Engineer: This site on an M24 family metallopeptidase mixes histidines and charged side chains with hydrophobic patches and exposed backbone. A binder has to cover the greasy parts without stranding the polar ones. The target is: MYDAVKHAQDAALARVKEGVSCKDVHNLVCDLFEDRGYETIRKGGKKGFLHSTGHGIGLNVHENPRVGDNDYVLKKGNVITIEPGLYEPGVGGVRLEDMVLVLKNGCENLTRFEKQLVLKPL

The starting nanobody, numbered sequentially rather than by an antibody scheme, is: EVQLVESGGGLVQPGGSLRLSCAASGFTISDYNMAWFRQAPGKEREFVAESMVIGLTGYGASVVGRFTMSRDDSKNTVYLQMNSLRAEDTAVYYCAALRDFHSLYDPLYWGQGTLVTVSS

Analyst: All structures and binding outcomes here are computed, with none tested by experiment. The binder's CDR2 lays M52, I54 and L56 around target Y87, and its E50 forms a salt bridge with target R95. CDR3 meets target H51, H55 and R66.

Engineer: Each design makes swaps in the running best, for now the starting binder. If I introduce G55V, L56E and Y105V, does binding go down?

Analyst: Yes, predicted binding drops sharply, and the complex has no reliable placement. L56E puts a charge where leucine nestles among target Y87, L119 and P121. Y105V removes a ring lying against target I57 and M99, and G55V adds bulk to CDR2. Any could be responsible.

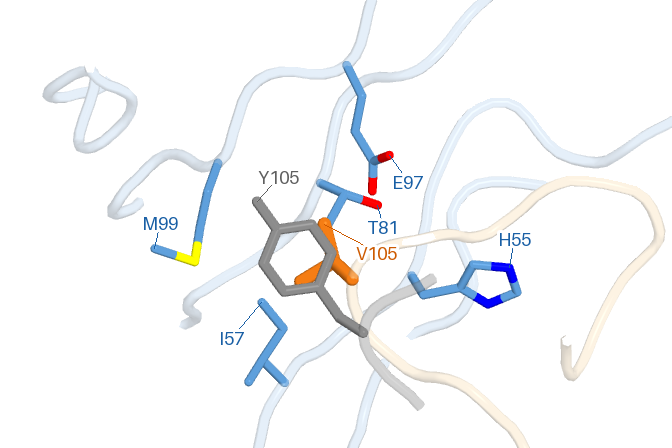
Binder swap Y105V near target I57, E97 and M99, with the old side chain gray, the new one orange and target residues blue. Only one of the repeated predictions is pictured each time, with dashes for its possible hydrogen bonds; only those that persist from model to model count as bonds in the text.

Engineer: Tell me whether G55F, L56H and L104W affect binding.

Analyst: They seem to: predicted binding weakens greatly, with no dependable arrangement. Binder G55 only grazes target K120 to L122, and binder L104 only brushes target R95 and E97, but light contact need not mean room for a ring. Histidine also makes binder position 56 more polar.

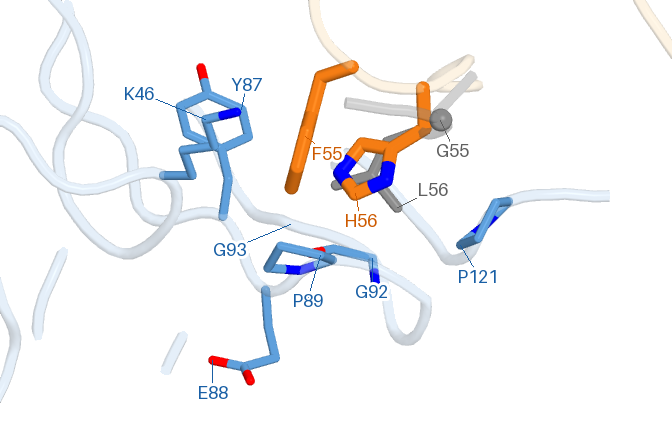
Binder swaps L56H and G55F near target Y87, P89 and P121.

Engineer: What happens to affinity with E50P and T57I?

Analyst: Predicted affinity falls steeply, and the binder's position becomes uncertain. E50P removes the charge that pairs with target R95 and may distort the strand. Binder T57 bonds to target K120 backbone to backbone, which isoleucine could also do, so I suspect the proline.

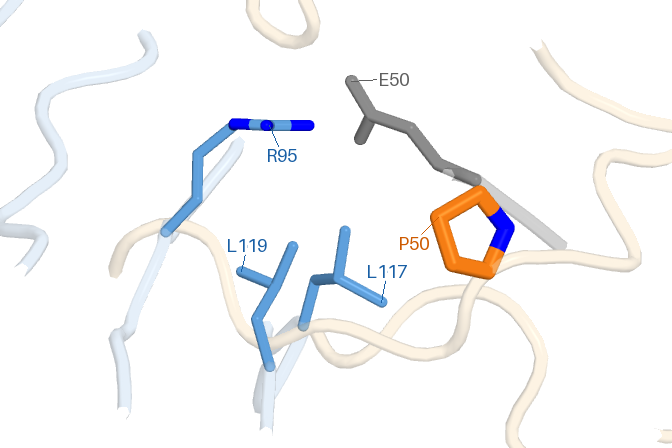
Binder swap E50P, laid onto the earlier pose, near target R95, L117 and L119.

Engineer: If I introduce M52A, G55Y and Y105W, does binding go down?

Analyst: Yes, it is predicted to drop heavily, with no trustworthy complex. Alanine cannot fill the space binder M52 occupies against target Y87 and L119, while the other swaps add bulk. Their effects cannot be separated.

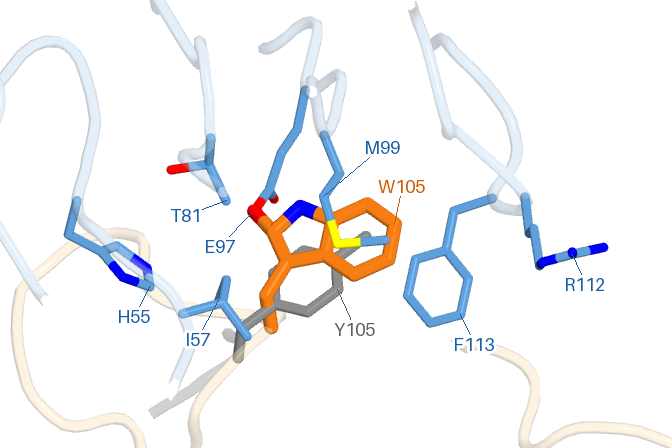
Binder swap Y105W near target I57, T81, E97 and M99.

Engineer: Tell me whether G55D, G58N and D106E affect binding.

Analyst: They seem to: modelled binding is far weaker, and no clear fit emerges. All three original residues only skim the target, binder G58 along target L117 to L119. The contacts explain little, though the glycines may allow a backbone shape or close approach that side chains prevent.

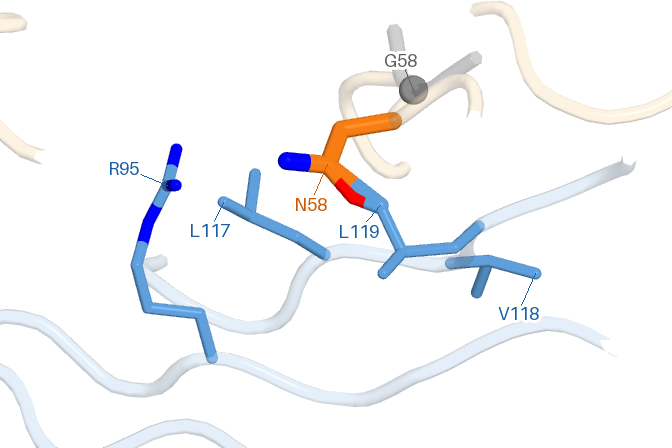
Binder swap G58N near target L117, V118 and L119.

Engineer: What happens to affinity with I54V, H102E and S103H?

Analyst: Predicted affinity holds about steady. Binder position 54 trades target Y87 and P89 for K46, keeping L50. Binder positions 102 and 103 lose their hydrogen bonds to target R66 and H55, while binder Y105 gains one to target E97. Either the lost bonds matter little or the gain offsets them. The starting binder remains the running best.

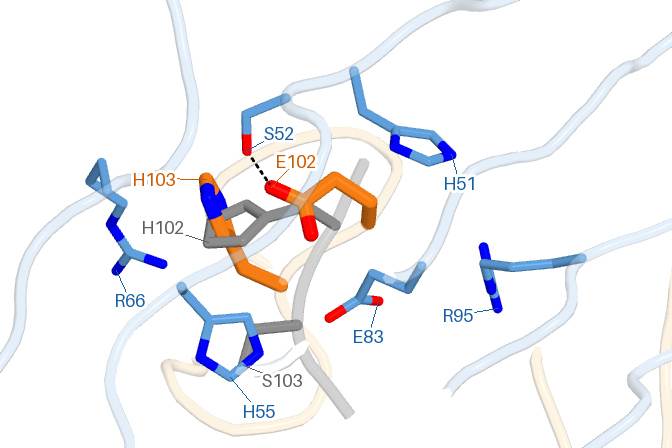
Binder swaps H102E and S103H near target H51, H55 and R66.

Engineer: If I introduce S103A, L104P and L108D, does binding go down?

Analyst: No, predicted binding goes up, and this becomes the running best. Binder A103 gives up serine's hydrogen bond to target H55, but its backbone bonds to target S52. Binder P104 sits against target H51, E83 and R95, where leucine made little contact. Binder F101 gains a backbone bond to target S52, and binder Y105 a hydrogen bond to target R95. Proline may stiffen the loop in a useful shape, though no swap is isolated. Binder D108 has no lasting contact here.

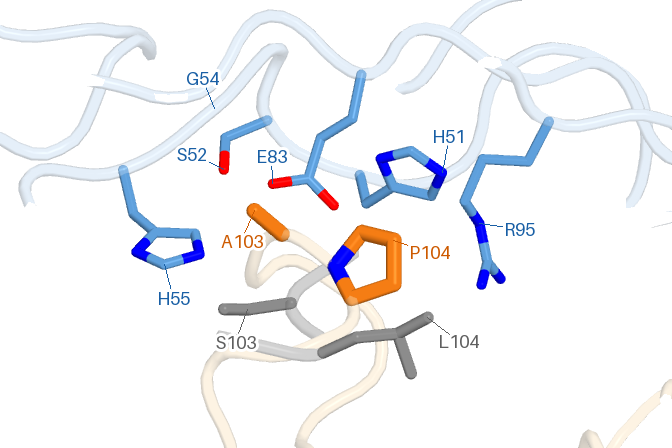
Binder swaps S103A and L104P, with the old binder laid onto the new pose, near target H51, S52, H55 and R95.

Engineer: Tell me whether T57S and G58R affect binding.

Analyst: They seem to: predicted binding weakens drastically, leaving the complex unresolved. Serine trims a side chain resting on target L122. Arginine brings bulk and charge beside target L117 to L119, possibly disturbing the neighboring backbone pairing with target K120.

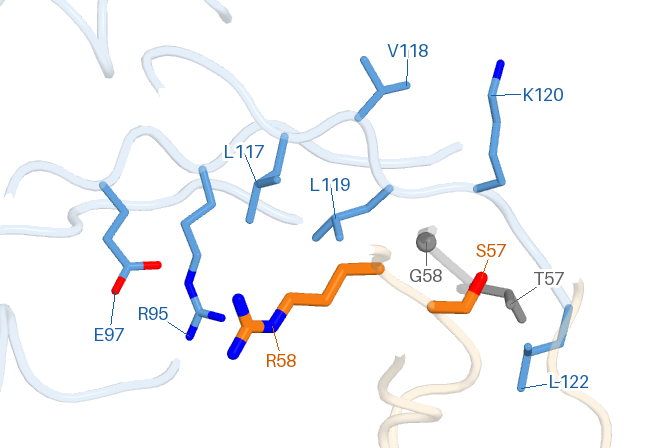
Binder swaps T57S and G58R near target L117, L119, K120 and L122.

Engineer: What happens to affinity with T57V and F101G?

Analyst: Computed affinity is about level, so neither is kept. Binder V57 retains the backbone bond to target K120 and the contact with L122. Binder G101 still bonds to the target's S52 backbone, suggesting the ring is dispensable. Elsewhere, binder G55 gains a backbone bond to target L122, while binder Y105 loses its bond to target R95.

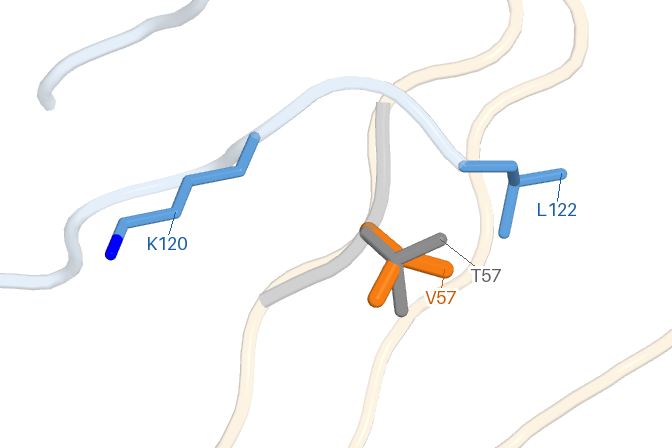
Binder swap T57V beside target K120 and L122.

Engineer: If I introduce F101G and H102G, does binding go down?

Analyst: No, it is predicted to go up, giving a new running best. Binder position 102 stops leaning on target R66, and binder D106 gains a backbone hydrogen bond to that arginine. Binder Y105 also reaches target E83, and the bond from binder position 101 to target S52 survives. Shedding both rings may let the loop settle closer.

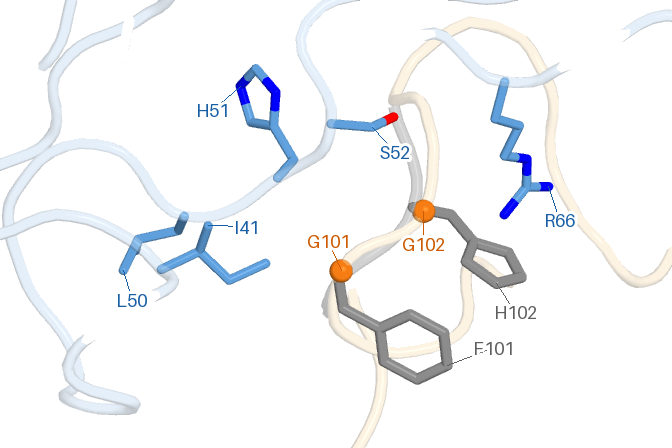
Binder swaps F101G and H102G near target H51, S52 and R66.

Engineer: Tell me whether G55I and Y105W affect binding.

Analyst: They seem to: expected binding is much weaker, without a credible placement. Binder Y105 now lies among target E83, R95 and E97 and hydrogen-bonds to R95. Tryptophan is larger and lacks the hydroxyl, but losing the binder's G55 could equally explain the result.

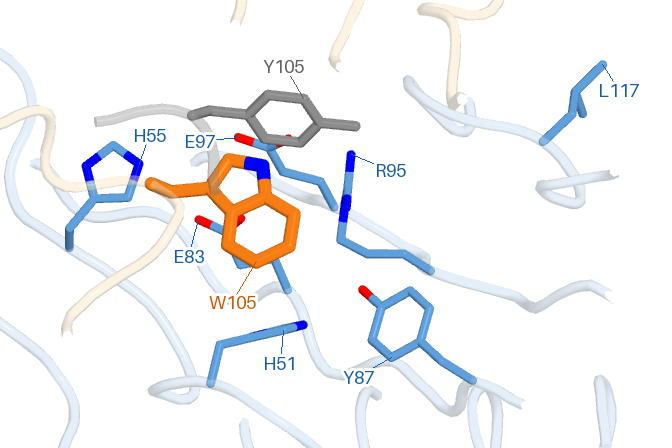
Binder swap Y105W near target E83, R95 and E97.

Engineer: What happens to affinity with G102D and D106P?

Analyst: Predicted affinity falls. Binder D102, like the glycine, only brushes target H51, S52 and R66. Binder P106 keeps contact with target H55 but loses aspartate's salt bridge and backbone bond to target R66, and binder Y105 lets go of target R95. An acid merely near R66 apparently cannot replace one that pairs with it.

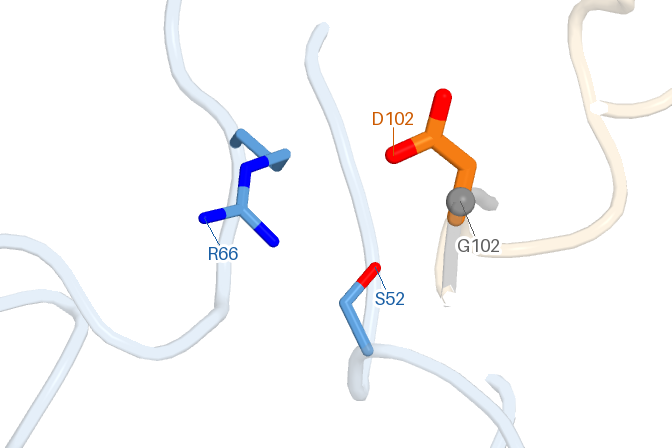
Binder swap G102D near target S52 and R66.

Engineer: If I introduce P104I and D106F, does binding go down?

Analyst: Yes, modelled binding drops. Binder I104 leaves target H51 and R95 for L117 and a backbone bond to E97. Binder F106 covers target H55, I57, T81 and M99 but gives up R66. The bonds from binder G101 to target S52 and binder Y105 to target R95 also vanish. The new hydrophobic contact seems not to repay those losses.

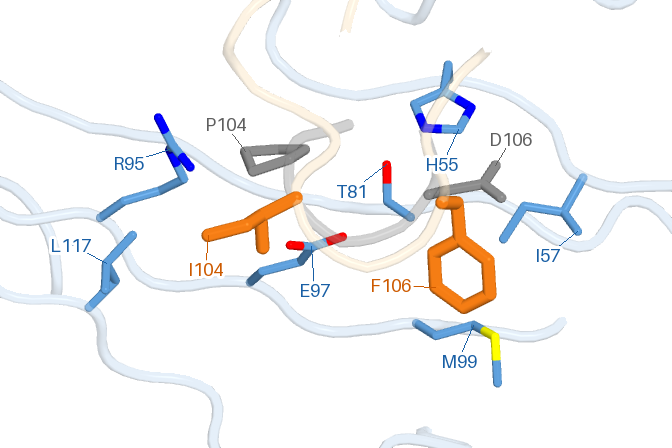
Binder swaps D106F and P104I, with the old binder laid onto the new pose, near target H55, I57, M99 and L117.

Engineer: Tell me whether I54T and G55T affect binding.

Analyst: They seem to: predicted binding weakens severely, and the docking is uncertain. Threonine is smaller and more polar than binder I54, which rests against target K46, L50 and P89. Binder G55 is replaced too, as in several other designs that fare this badly, though never on its own.

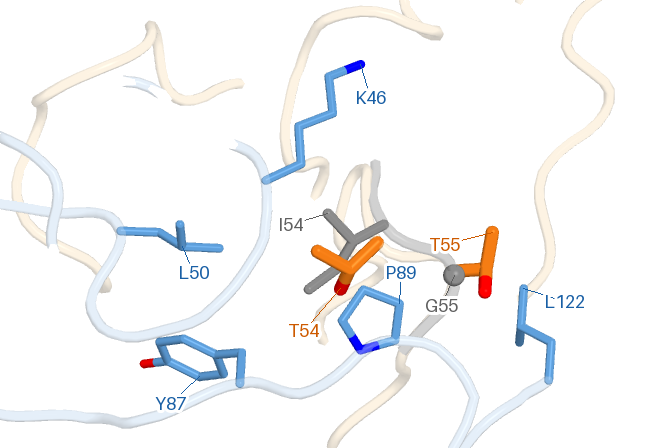
Binder swaps I54T and G55T near target K46, L50, P89 and L122.

Engineer: What happens to affinity with T57F and D100E?

Analyst: Predicted affinity rises, and both swaps enter the running best. Binder F57 keeps the backbone bond to target K120 and lies against L122, a fitting hydrophobic partner. Binder position 100 shifts from grazing target L50 to grazing G45 and K46. Binder G101 adds a bond to target S52, and binder A103 contacts target R66. Either swap could contribute.

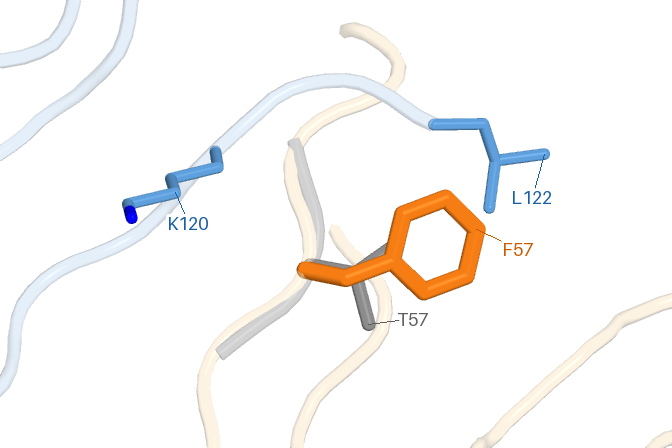
Binder swap T57F beside target K120 and L122.

Engineer: If I introduce N33D and F57V, does binding go down?

Analyst: No, predicted binding holds roughly steady, and the running best stands. Binder position 33, in CDR1, stays clear of the target either way. Binder V57 preserves the contacts with target K120 and L122, so an aromatic ring appears optional.

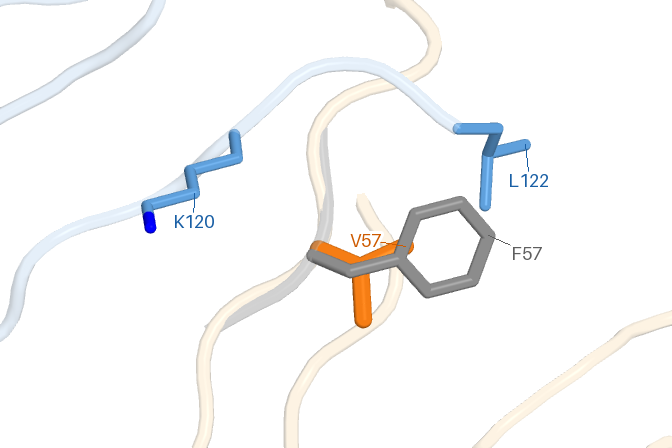
Binder swap F57V beside target K120 and L122.

Engineer: Tell me whether A103N and P104G affect binding.

Analyst: They seem to: predicted binding weakens. Binder N103 leaves target H55 and R66 to hydrogen-bond with H51 and E83, but binder G104 loses proline's snug fit against target H51, E83 and R95. Bonds from binder G101 and G102 to target S52 disappear, as does binder Y105's bond to target R95. The loop's shape may matter more than the added side-chain bonds.

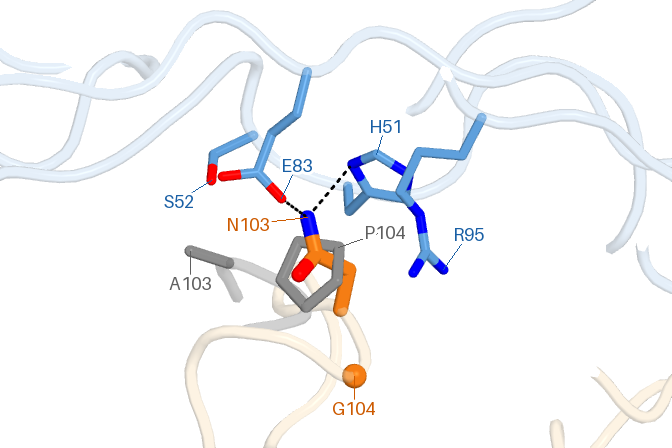
Binder swaps A103N and P104G, with the old binder laid onto the new pose, near target H51, S52, E83 and R95.

Engineer: Which design is best overall?

Analyst: The one carrying T57F, D100E, F101G, H102G, S103A, L104P and L108D. It is predicted to bind far better than the start, with a confidently modelled interface. Its sequence is: EVQLVESGGGLVQPGGSLRLSCAASGFTISDYNMAWFRQAPGKEREFVAESMVIGLFGYGASVVGRFTMSRDDSKNTVYLQMNSLRAEDTAVYYCAALREGGAPYDPDYWGQGTLVTVSS

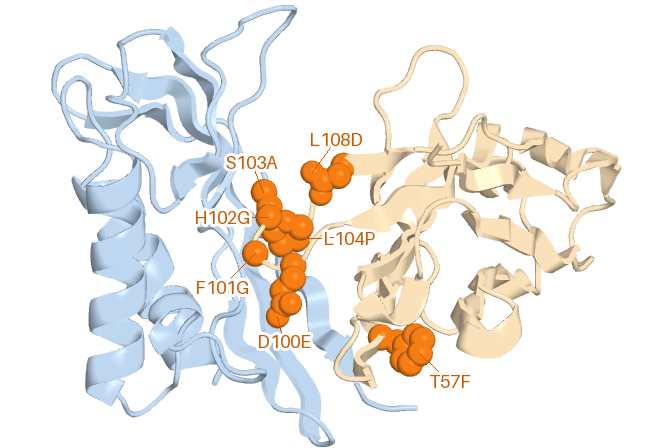
The final complex, with the target pale blue, the binder pale orange and side chains that differ from the start as orange spheres.

Engineer: So what does this target want from a binder?

Analyst: In CDR2, the predictions favor hydrophobic side chains at binder positions 52, 54 and 56 against target L50, Y87, P89 and L119, with binder E50 paired to target R95. Binder position 57 bonds through its backbone to target K120, and phenylalanine or valine can cover target L122.

In CDR3, they favor a compact binder stretch of G101, G102, A103 and P104, with the glycine backbones bonding to target S52. Binder Y105 bonds to target E83 and R95. The binder acids D106 and, in the final model, D108 pair with target R66, perhaps offsetting the like charge of binder R99 nearby.

The predictions argue against replacing binder G55 or G58, putting proline at binder position 50, or giving up binder P104, Y105 or D106. Those swaps always come in combination, so the case against each is an inference.